# Fitting a nanobody to an importin-11-like protein

Our target is an importin-11-like protein from a chordate, possibly just one domain of it: MDFATASSVVLETLTKATSQDQTILKPAEQQLKQWETQPGFYSILVTIFSNHAISLNVRWLAVLYFKNGVDRYWRRTAPNMMIKESPGLIRRRAVTISEI

And here is the nanobody we start from: QVQLQESGGGLVQAGGSLTLSCAVSGLSISTYFMGWFRQAPGKEREFVAAIGGFTGGTYYTDSVKGRFTISRDNAKNTVFLQMNSLKPEDTAVYYCAALTVVSLDNPFSPSLVDYWGQGTQVTVSS

In silico complex, binder last:
């Protein structure tokens, strides 16, 4: 399926997720959550929030899903060398590793 | 009870036109992706066209772009497929469908359909 079709489907779902009607909003949010781990979703979000012809509410929501997905999933695909334990001594070593 | 009832199928000559209708009860078409799928003899059911319930955005498989138009009347809770410039390859049983969710890889996969109609036969003679 092509990128243009997938982009249009995501735009529809984001628009539904700006609704004040919970019967529209909730299924749309569930769908968007399922897409957070799908290939291509984040590229589509970029095209949506970069398109000034799209309403500000929808573009803002696209930014939020992009940011939250990067924050949530970059840690899983970025270096696993980040400290997962905390006392201060371990934290000093982790800072050195993460600067690499 | 959700019911999707197709009508408007029939026999038509190549180059002709048909309008399919899908009268829906038990759900509001404004909150679903509504679509048309078709199944030719010996083939799997395939996506034809869909319309987004909220934005009214339309989606078409490549082979029907420019010839078919999906539309809706929310007040009558009815979906339409205008089929123009029909070809023998368009011969199939056409099914109305309702989808709550879609995928990004294959947005309108038959496996994602929540409700199917019974189908209406379209036959295009050469």
């Amino acid at each position: 399926m092509d990128f243009a079709t997938a982009s249009s489907v995501v735009l529809e779902t984001l628009t539904k997720a700006t609704s004040q009607d919970q019967t529209i909003l909730k299924p749309a949010e569930q769908q968007l959550k399922q897409w957070e781990t799908q290939p291509g979703f984040y590229s589509i979000l970029v095209t949506i929030f970069s398109n000034h012809a799209i309403s500000l509410n929808v573009r803002w929501l696209a930014v939020l899903y992009f940011k939250n997905g990067v924050d949530r999933y970059w840690r899983r695909t970025a270096p696993n060398m980040m400290i997962k334990e905390s006392p201060g001594l371990i934290r000093r070593r982790a800072v050195t590793i993460s600067e690499i | 009870q959700v019911q999707l009832q197709e009508s408007g199928g029939g026999l038509v000559q190549a180059g002709g036109s048909l309008t399919l209708s899908c009268a829906v009860s038990g759900l509001s078409i404004s909150t679903y992706f509504m679509g048309w799928f078709r199944q030719a003899p010996g083939k799997e059911r395939e996506f034809v066209a869909a319309i987004g319930g909220f934005t009214g955005g339309t989606y078409y498989t490549d082979s029907v772009k420019g010839r078919f138009t999906i539309s809706r009347d929310n007040a009558k809770n009815t979906v339409f497929l205008q089929m123009n410039s029909l070809k023998p390859e368009d011969t199939a049983v056409y099914y109305c469908a309702a989808l709550t969710v879609v995928s990004l890889d294959n947005p309108f996969s038959p496996s994602l359909v929540d409700y199917w109609g019974q189908g209406t036969q379209v036959t295009v003679s050469s």

The site we will be looking at is mostly helical. One stretch of the target runs from Thr5 to Lys16, with hydrophobic Val9 a turn away from acidic Glu12. Another presents Ile24, Pro27, Gln30, Gln31 and Trp35, and beyond a loop come Phe41 and Ile44. Numbering is sequential along each chain and follows no antibody scheme.

All the structures and binding effects here are computed, so take them as plausible guesses rather than measurements. A script picks each edit, and we compare the resulting mutant with the best design so far, which I call the reference. Our first reference is the starting nanobody, which cannot be placed on the target with any certainty.

## 1. V102S

We begin in the binder's third binding loop, CDR3, where Val102 becomes a small, polar serine. With no reliable placement, we cannot say what the valine touches.

Predicted affinity stays about the same. The mutant has no settled position either, so we learn little about this side chain, and the valine stays.

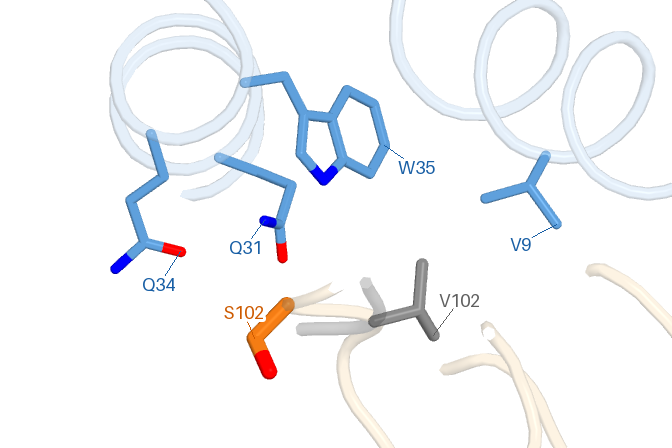
The V102S edit, with the old side chain in gray, the new one in orange, and target residues Val9, Gln31, Gln34 and Trp35 in blue. Dashes in these pictures mark polar contacts in a single prediction; the description keeps to bonds found in a majority of the models.

## 2. T31D

Over in CDR1, the binder's Thr31, whose partners are likewise unknown, becomes a negatively charged aspartate.

This edit is predicted to destabilize the complex. The placement is still uncertain, so no contact can explain why, and we keep the threonine.

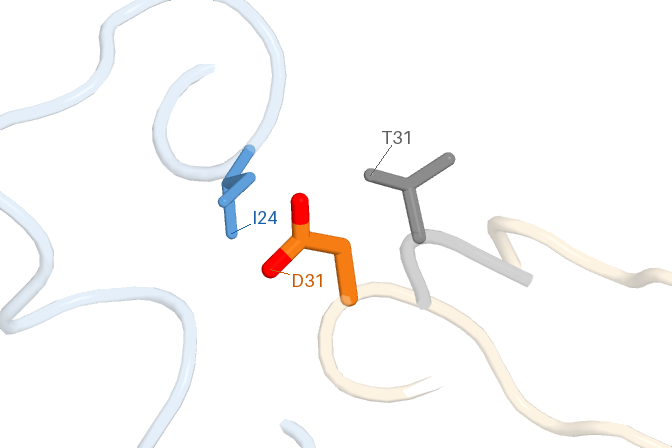
The T31D edit beside target Ile24.

## 3. V101Y

Back in CDR3, Val101 also has no contacts we can trust. It becomes tyrosine, a longer, aromatic residue tipped with a hydroxyl.

The edit is expected to enhance affinity greatly, and this mutant becomes the reference. The nanobody now takes up a definite position, with Tyr101 lying against target Gln30 and Gln31. The ring probably offers these glutamines a broad face that valine cannot, while its hydroxyl suits the polar surroundings.

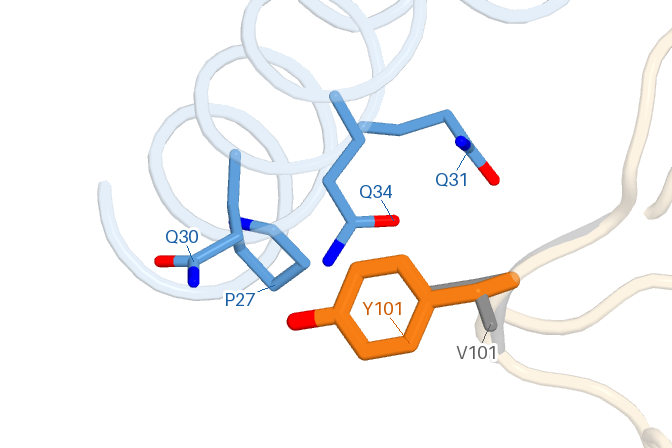
The V101Y edit among target Pro27, Gln30, Gln31 and Gln34.

## 4. G57S

With Tyr101 in place, we move to CDR2 and change Gly57 to serine. The glycine makes no consistent contact with the target.

Serine here is predicted to stabilize the complex, so the reference is now V101Y/G57S. Ser57 only grazes target Ser8 and Glu12. A small polar group suits those neighbours, but with such light contact, the benefit may also come from making the loop less flexible.

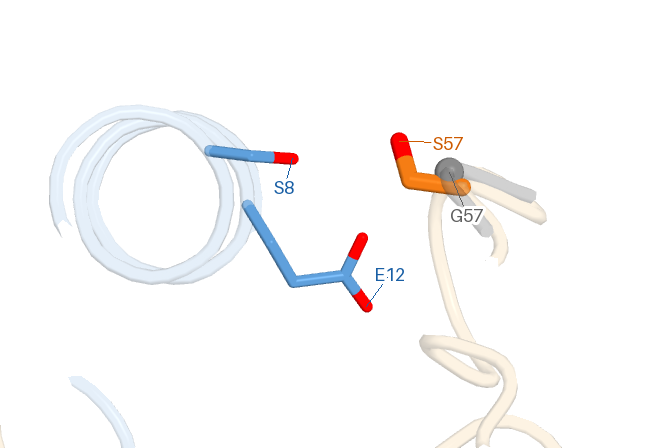
The G57S edit with target Ser8 and Glu12.

## 5. G53R

In the same loop, Gly53 forms a backbone hydrogen bond to target Glu12. This mutant gives it the long, positively charged side chain of arginine.

We get a large drop in expected affinity. Arg53 makes no salt bridge with Glu12 and merely brushes target Pro27. The binder's Phe33 and Phe54 lose interactions with Glu12, and its Thr31 loses a backbone bond to target Lys16. CDR3 gains contacts with target Gln34 and Gln38, but they do not compensate. Arginine probably cannot fit where glycine sits, so the binder shifts.

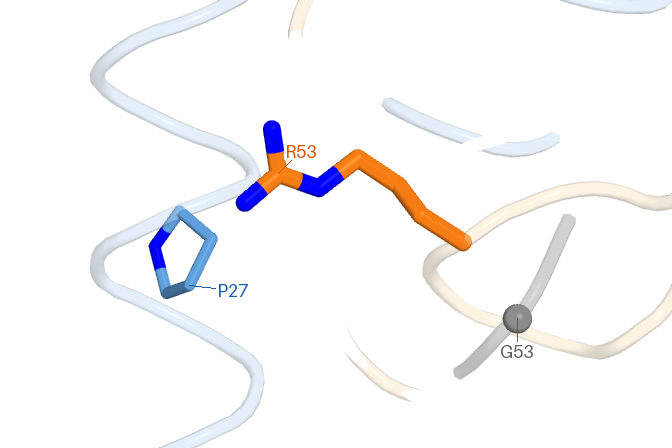
The G53R edit near target Pro27, with the old binder superimposed on the new pose.

## 6. D105F

Asp105 in CDR3 makes only glancing contact with target Met1. Here it trades its charge for a phenylalanine ring.

The swap is expected to reduce affinity. Phe105 does rest on target Pro39, but its neighbour Leu104 gives up target Ala6 for Ile44. Disturbing that leucine may cost more than the ring earns, a reminder that a new contact need not be a net gain.

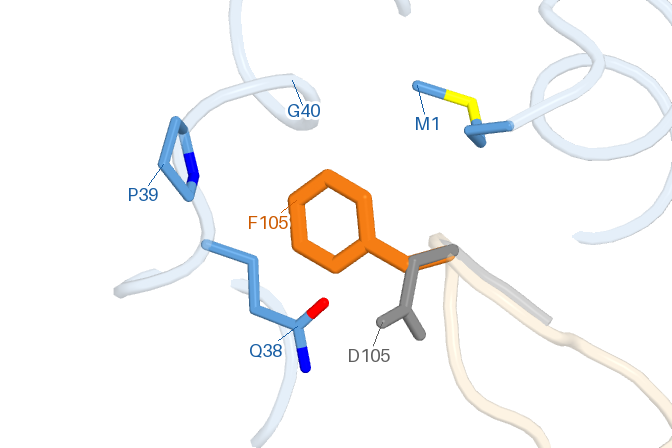
The D105F edit alongside target Met1, Gln38, Pro39 and Gly40.

## 7. F54L

Now consider Phe54 in CDR2. Its backbone bonds to target Glu12, and its ring lies across Thr15, Lys16 and Ile24. We replace it with leucine, still hydrophobic but smaller.

Leucine is predicted to destabilize the complex severely. It keeps the backbone bond and the contacts with Thr15 and Lys16, but falls short of Ile24. Binder Thr31 also loses its bond to Lys16. This patch seems to need the reach of a ring.

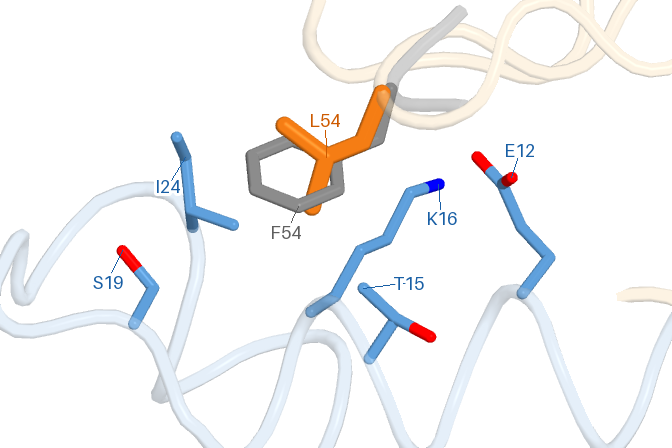
The F54L edit facing target Glu12, Thr15, Lys16, Ser19 and Ile24.

## 8. F33K

Phe33 in CDR1 sits against target Val9 and Glu12. The edit puts a flexible, positively charged lysine there.

Expected affinity falls sharply, and the nanobody can no longer be placed reliably. You might picture lysine pairing with Glu12, but we have no evidence that it does. More likely, the ring provides a nonpolar cover for Val9 that a charged chain cannot replace.

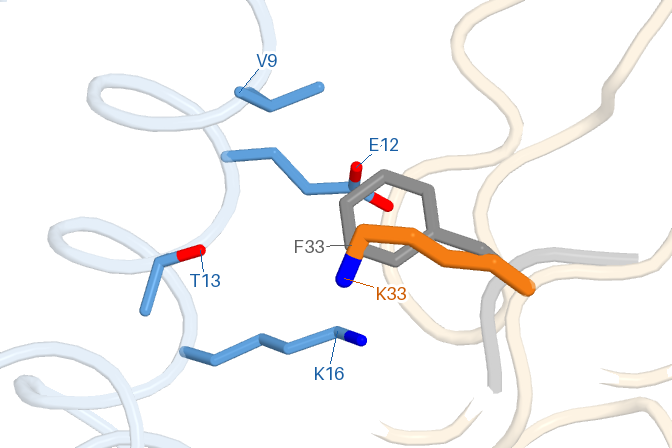
The F33K edit with target Val9, Glu12, Thr13 and Lys16.

## 9. F54W

We return to binder Phe54, on its patch of target Thr15, Lys16 and Ile24, and enlarge it to tryptophan.

The predicted stability of the complex is essentially unchanged, so the reference keeps phenylalanine. Trp54 holds the same partners, including the backbone bond to Glu12, and binder Leu104 adds a backbone bond to target Gln38. Apparently there is room for a bigger ring, but no reward for it.

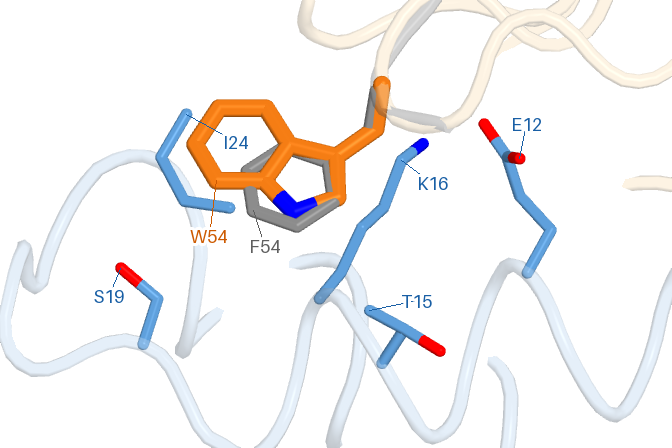
The F54W edit against target Glu12, Thr15, Lys16, Ser19 and Ile24.

## 10. S103H

Ser103 in CDR3 just skims target Trp35. In this mutant it becomes the bulkier histidine.

The edit makes no real difference to expected affinity, and we do not carry it forward. His103 lightly meets target Trp35 and Gln38, and binder Leu104 again bonds to Gln38 through its backbone. Position 103 probably lies at the rim, where neither side chain contributes much.

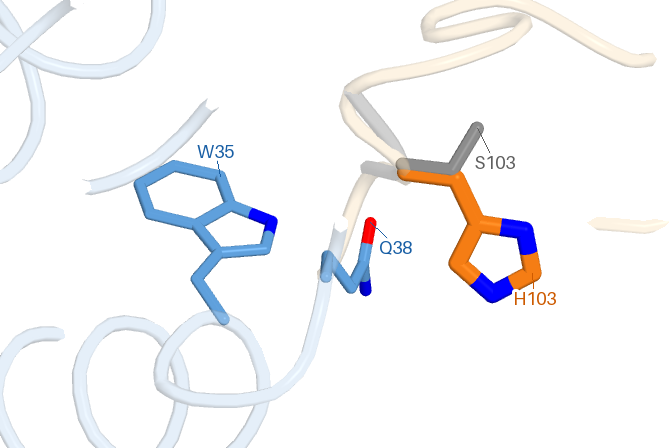
The S103H edit next to target Trp35 and Gln38.

## 11. G53Y

Here is binder Gly53 again, with its backbone bond to target Glu12. This time it becomes tyrosine.

The mutant is predicted to form a much less stable complex. Tyr53 keeps the bond and reaches target Lys16 and Ile24, and binder Leu104 gains the bond to Gln38. But Thr31 loses its bond to target Lys16, Phe33 leaves target Val9, and Leu104 leaves target Ala6. Together with arginine, this suggests that bulk at position 53 pries the rest of the binder out of place.

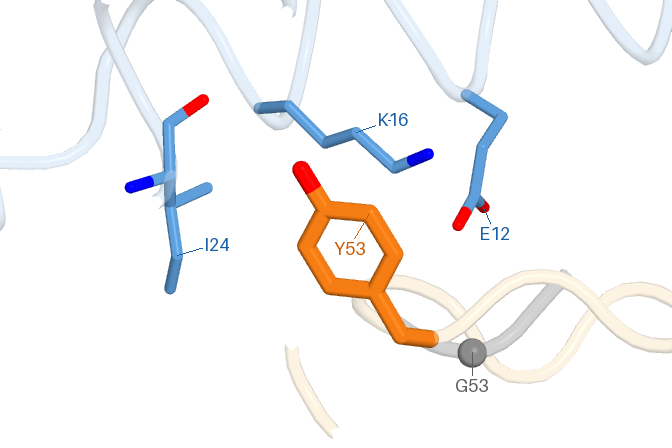
The G53Y edit among target Glu12, Lys16 and Ile24.

## 12. Y101W

The binder's Tyr101 rests against target Gln30 and Gln31. What happens when it becomes tryptophan?

The edit is expected to reduce affinity drastically, and the nanobody's position becomes uncertain again. So an aromatic ring alone is not enough. With valine apparently too short, tryptophan may be too wide, or it may lack a hydroxyl that the glutamines favor.

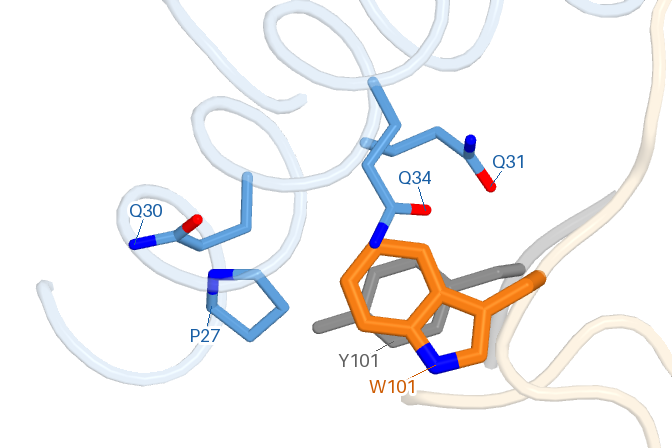
The Y101W edit with target Pro27, Gln30, Gln31 and Gln34.

## 13. F33Y

This edit adds just a hydroxyl to binder Phe33, the ring that leans on target Val9 and Glu12.

The addition is predicted to destabilize the complex. Tyr33 keeps both contacts and even forms a hydrogen bond to the backbone of Val9. Meanwhile, binder Gly53 loses its bond to Glu12, and Leu104 slips off target Ala6. Making room for the hydroxyl probably nudges the interface, and as with lysine, extra polarity here brings no net benefit.

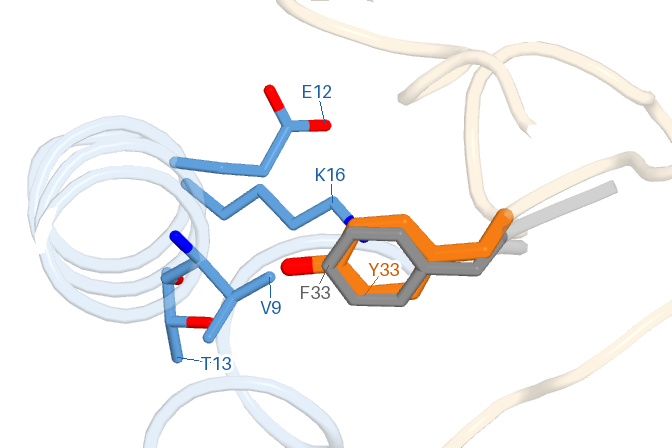
The F33Y edit beside target Val9, Glu12, Thr13 and Lys16.

## 14. F54S

Binder Phe54, whose ring spans target Thr15, Lys16 and Ile24, now becomes serine.

The result is a steep loss of predicted affinity. The backbone bond to Glu12 survives, but of the ring's partners only Lys16 remains. A new contact between binder Pro107 and target Met1 does not make up the difference. As with leucine, the side chain seems too small to cover the patch.

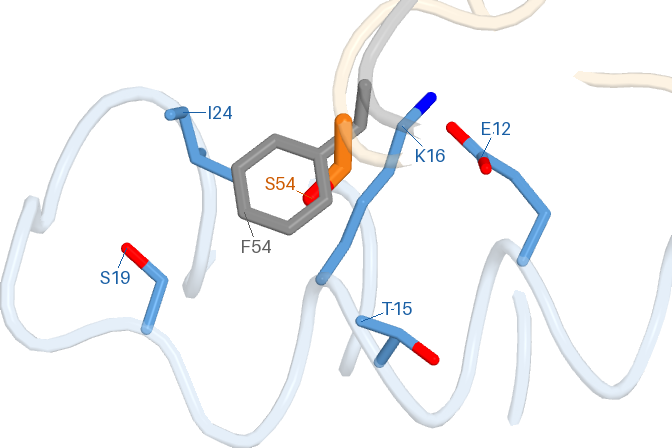
The F54S edit opposite target Glu12, Thr15, Lys16, Ser19 and Ile24.

## 15. G52A

Gly52 in CDR2 is only just in contact with target Glu12. Changing it to alanine adds a single methyl group.

That methyl is expected to enhance affinity, and the reference becomes V101Y/G57S/G52A. Ala52 now nestles against Glu12, although binder Thr55 loses touch with target Thr15. The methyl plausibly fills a small gap and steadies the loop that holds the glutamate.

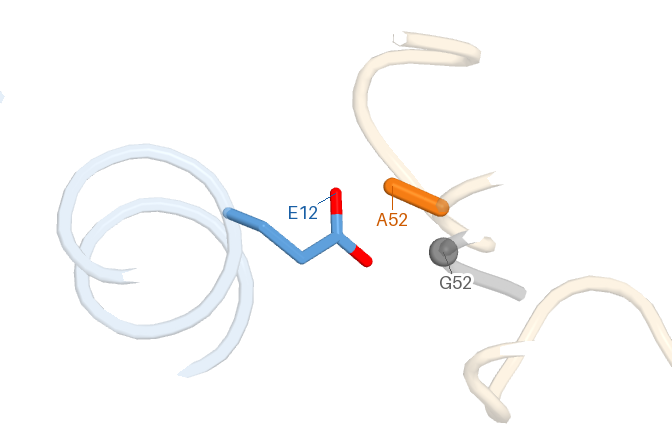
The G52A edit next to target Glu12.

## 16. F54Y

On this new reference, binder Phe54 becomes tyrosine. Before the edit it still covers target Thr15, Lys16 and Ile24 and bonds to Glu12 through its backbone.

Tyrosine is predicted to destabilize the complex. It keeps all those contacts, and binder Thr55 regains Thr15, but neighbouring Gly53 loses its bond to Glu12. The ring has the necessary reach, so perhaps the hydroxyl shifts the loop enough to loosen its grip.

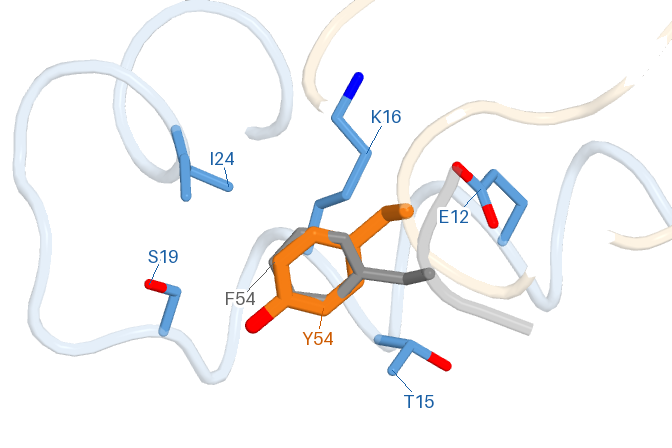
The F54Y edit with target Glu12, Thr15, Lys16, Ser19 and Ile24.

## 17. L104I

Leu104 in CDR3 sits in a hydrophobic cluster of target Ala6, Trp35 and Phe41. Its replacement, isoleucine, has the same atoms but branches closer to the backbone.

Moving the branch is expected to reduce affinity. Ile104 keeps Trp35 and Phe41 and exchanges Ala6 for Val10. Elsewhere, the binder's Phe54, Ser57 and Phe108 gain interactions with target Ser19, Ser8 and Val9, respectively. The contacts therefore do not explain the loss, though leucine's shape may simply fit better.

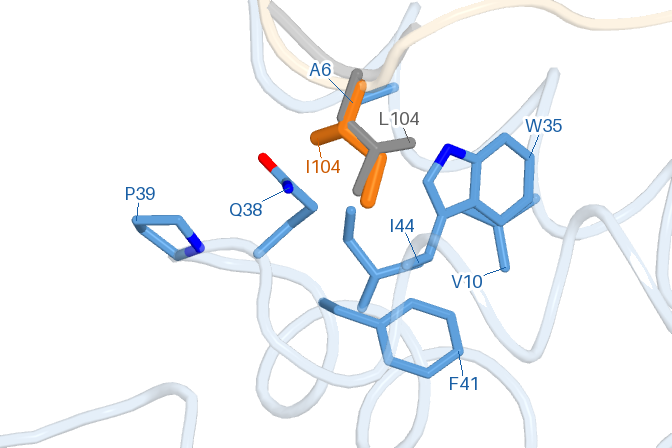
The L104I edit amid target residues including Ala6, Val10, Trp35 and Phe41.

## 18. T55Y

Thr55 in CDR2 lies against target Glu12 and hydrogen-bonds to it through both backbone and side chain. We exchange it for tyrosine.

This is predicted to destabilize the complex greatly. Tyr55 spreads over target Leu11, Glu12 and Thr15, bonds to Thr15 and keeps the backbone bond, but the side-chain bond to Glu12 is gone. Threonine presumably holds its hydroxyl just where the carboxylate needs it, while tyrosine overshoots.

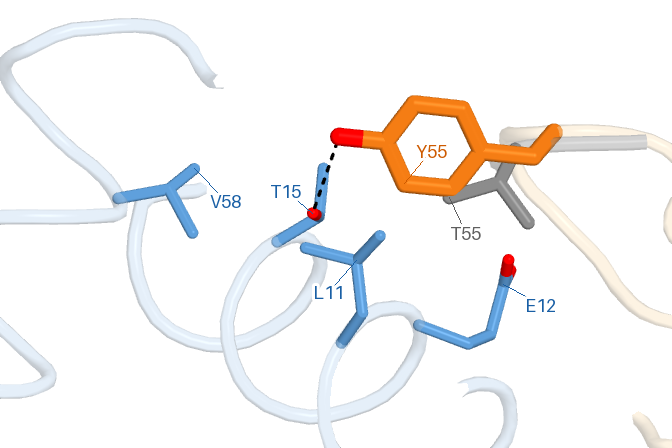
The T55Y edit near target Leu11, Glu12, Thr15 and Val58.

## 19. F108L

Phe108 in CDR3 makes faint contact with target Thr5 and Val9. The edit shortens it to leucine.

Affinity is expected to fall a long way. Leu108 has no lasting contact with the target, and binder Tyr59 comes away from Val9. The phenylalanine may be a structural support, holding other binder residues in position while touching little itself.

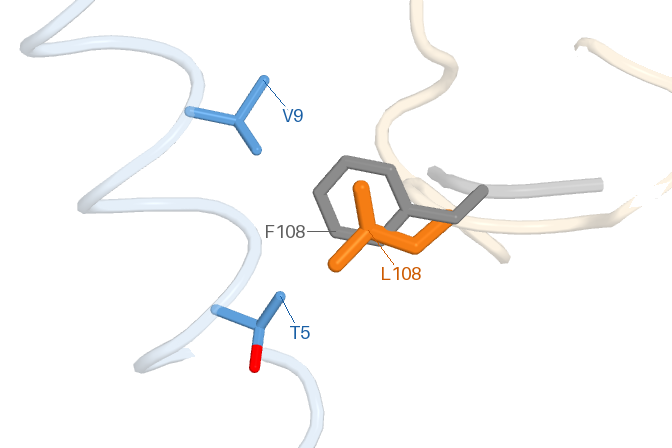
The F108L edit with target Thr5 and Val9.

## What this target wants

The best design overall is V101Y/G57S/G52A: QVQLQESGGGLVQAGGSLTLSCAVSGLSISTYFMGWFRQAPGKEREFVAAIAGFTGSTYYTDSVKGRFTISRDNAKNTVFLQMNSLKPEDTAVYYCAALTYVSLDNPFSPSLVDYWGQGTQVTVSS

It has a confidently modelled interface and is predicted to form a far more stable complex than the starting nanobody.

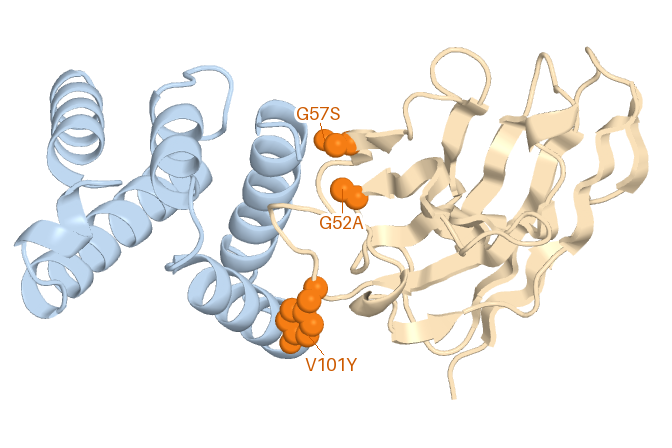
The whole final complex, with the target in pale blue, the binder in pale orange, and the side chains of Ala52, Ser57 and Tyr101 as orange spheres.

First, the predictions favor a close grip on target Glu12. The binder supplies it through the backbones of Gly53, Phe54 and Thr55, along with the short hydroxyl side chain of Thr55. Small residues suit the surroundings: alanine at 52, glycine at 53 and serine at 57.

Second, they favor particular rings. Binder position 101 calls for tyrosine, which in the final complex lies on target Pro27, Gln30 and Gln31 and hydrogen-bonds to Gln30. Position 54 takes phenylalanine or tryptophan to reach target Ile24. Phenylalanine is preferred at 33, over target Val9, and at 108, probably as a support.

Third, they favor leucine at binder position 104, against target Ala6, Trp35 and Phe41. The binder's Thr31, Tyr59 and Val102 complete the interface around target Lys16, Ser8 and Trp35, respectively, though these mutants tell us little about their best side chains.

As for what to avoid, the predictions argue against bulk at binder positions 53 and 55, smaller side chains at 54 and 108, added polarity at 33 and 54, tryptophan at 101 and phenylalanine at 105. Above all, they disfavor gaining new contacts at the expense of the hydrogen bonds to target Glu12.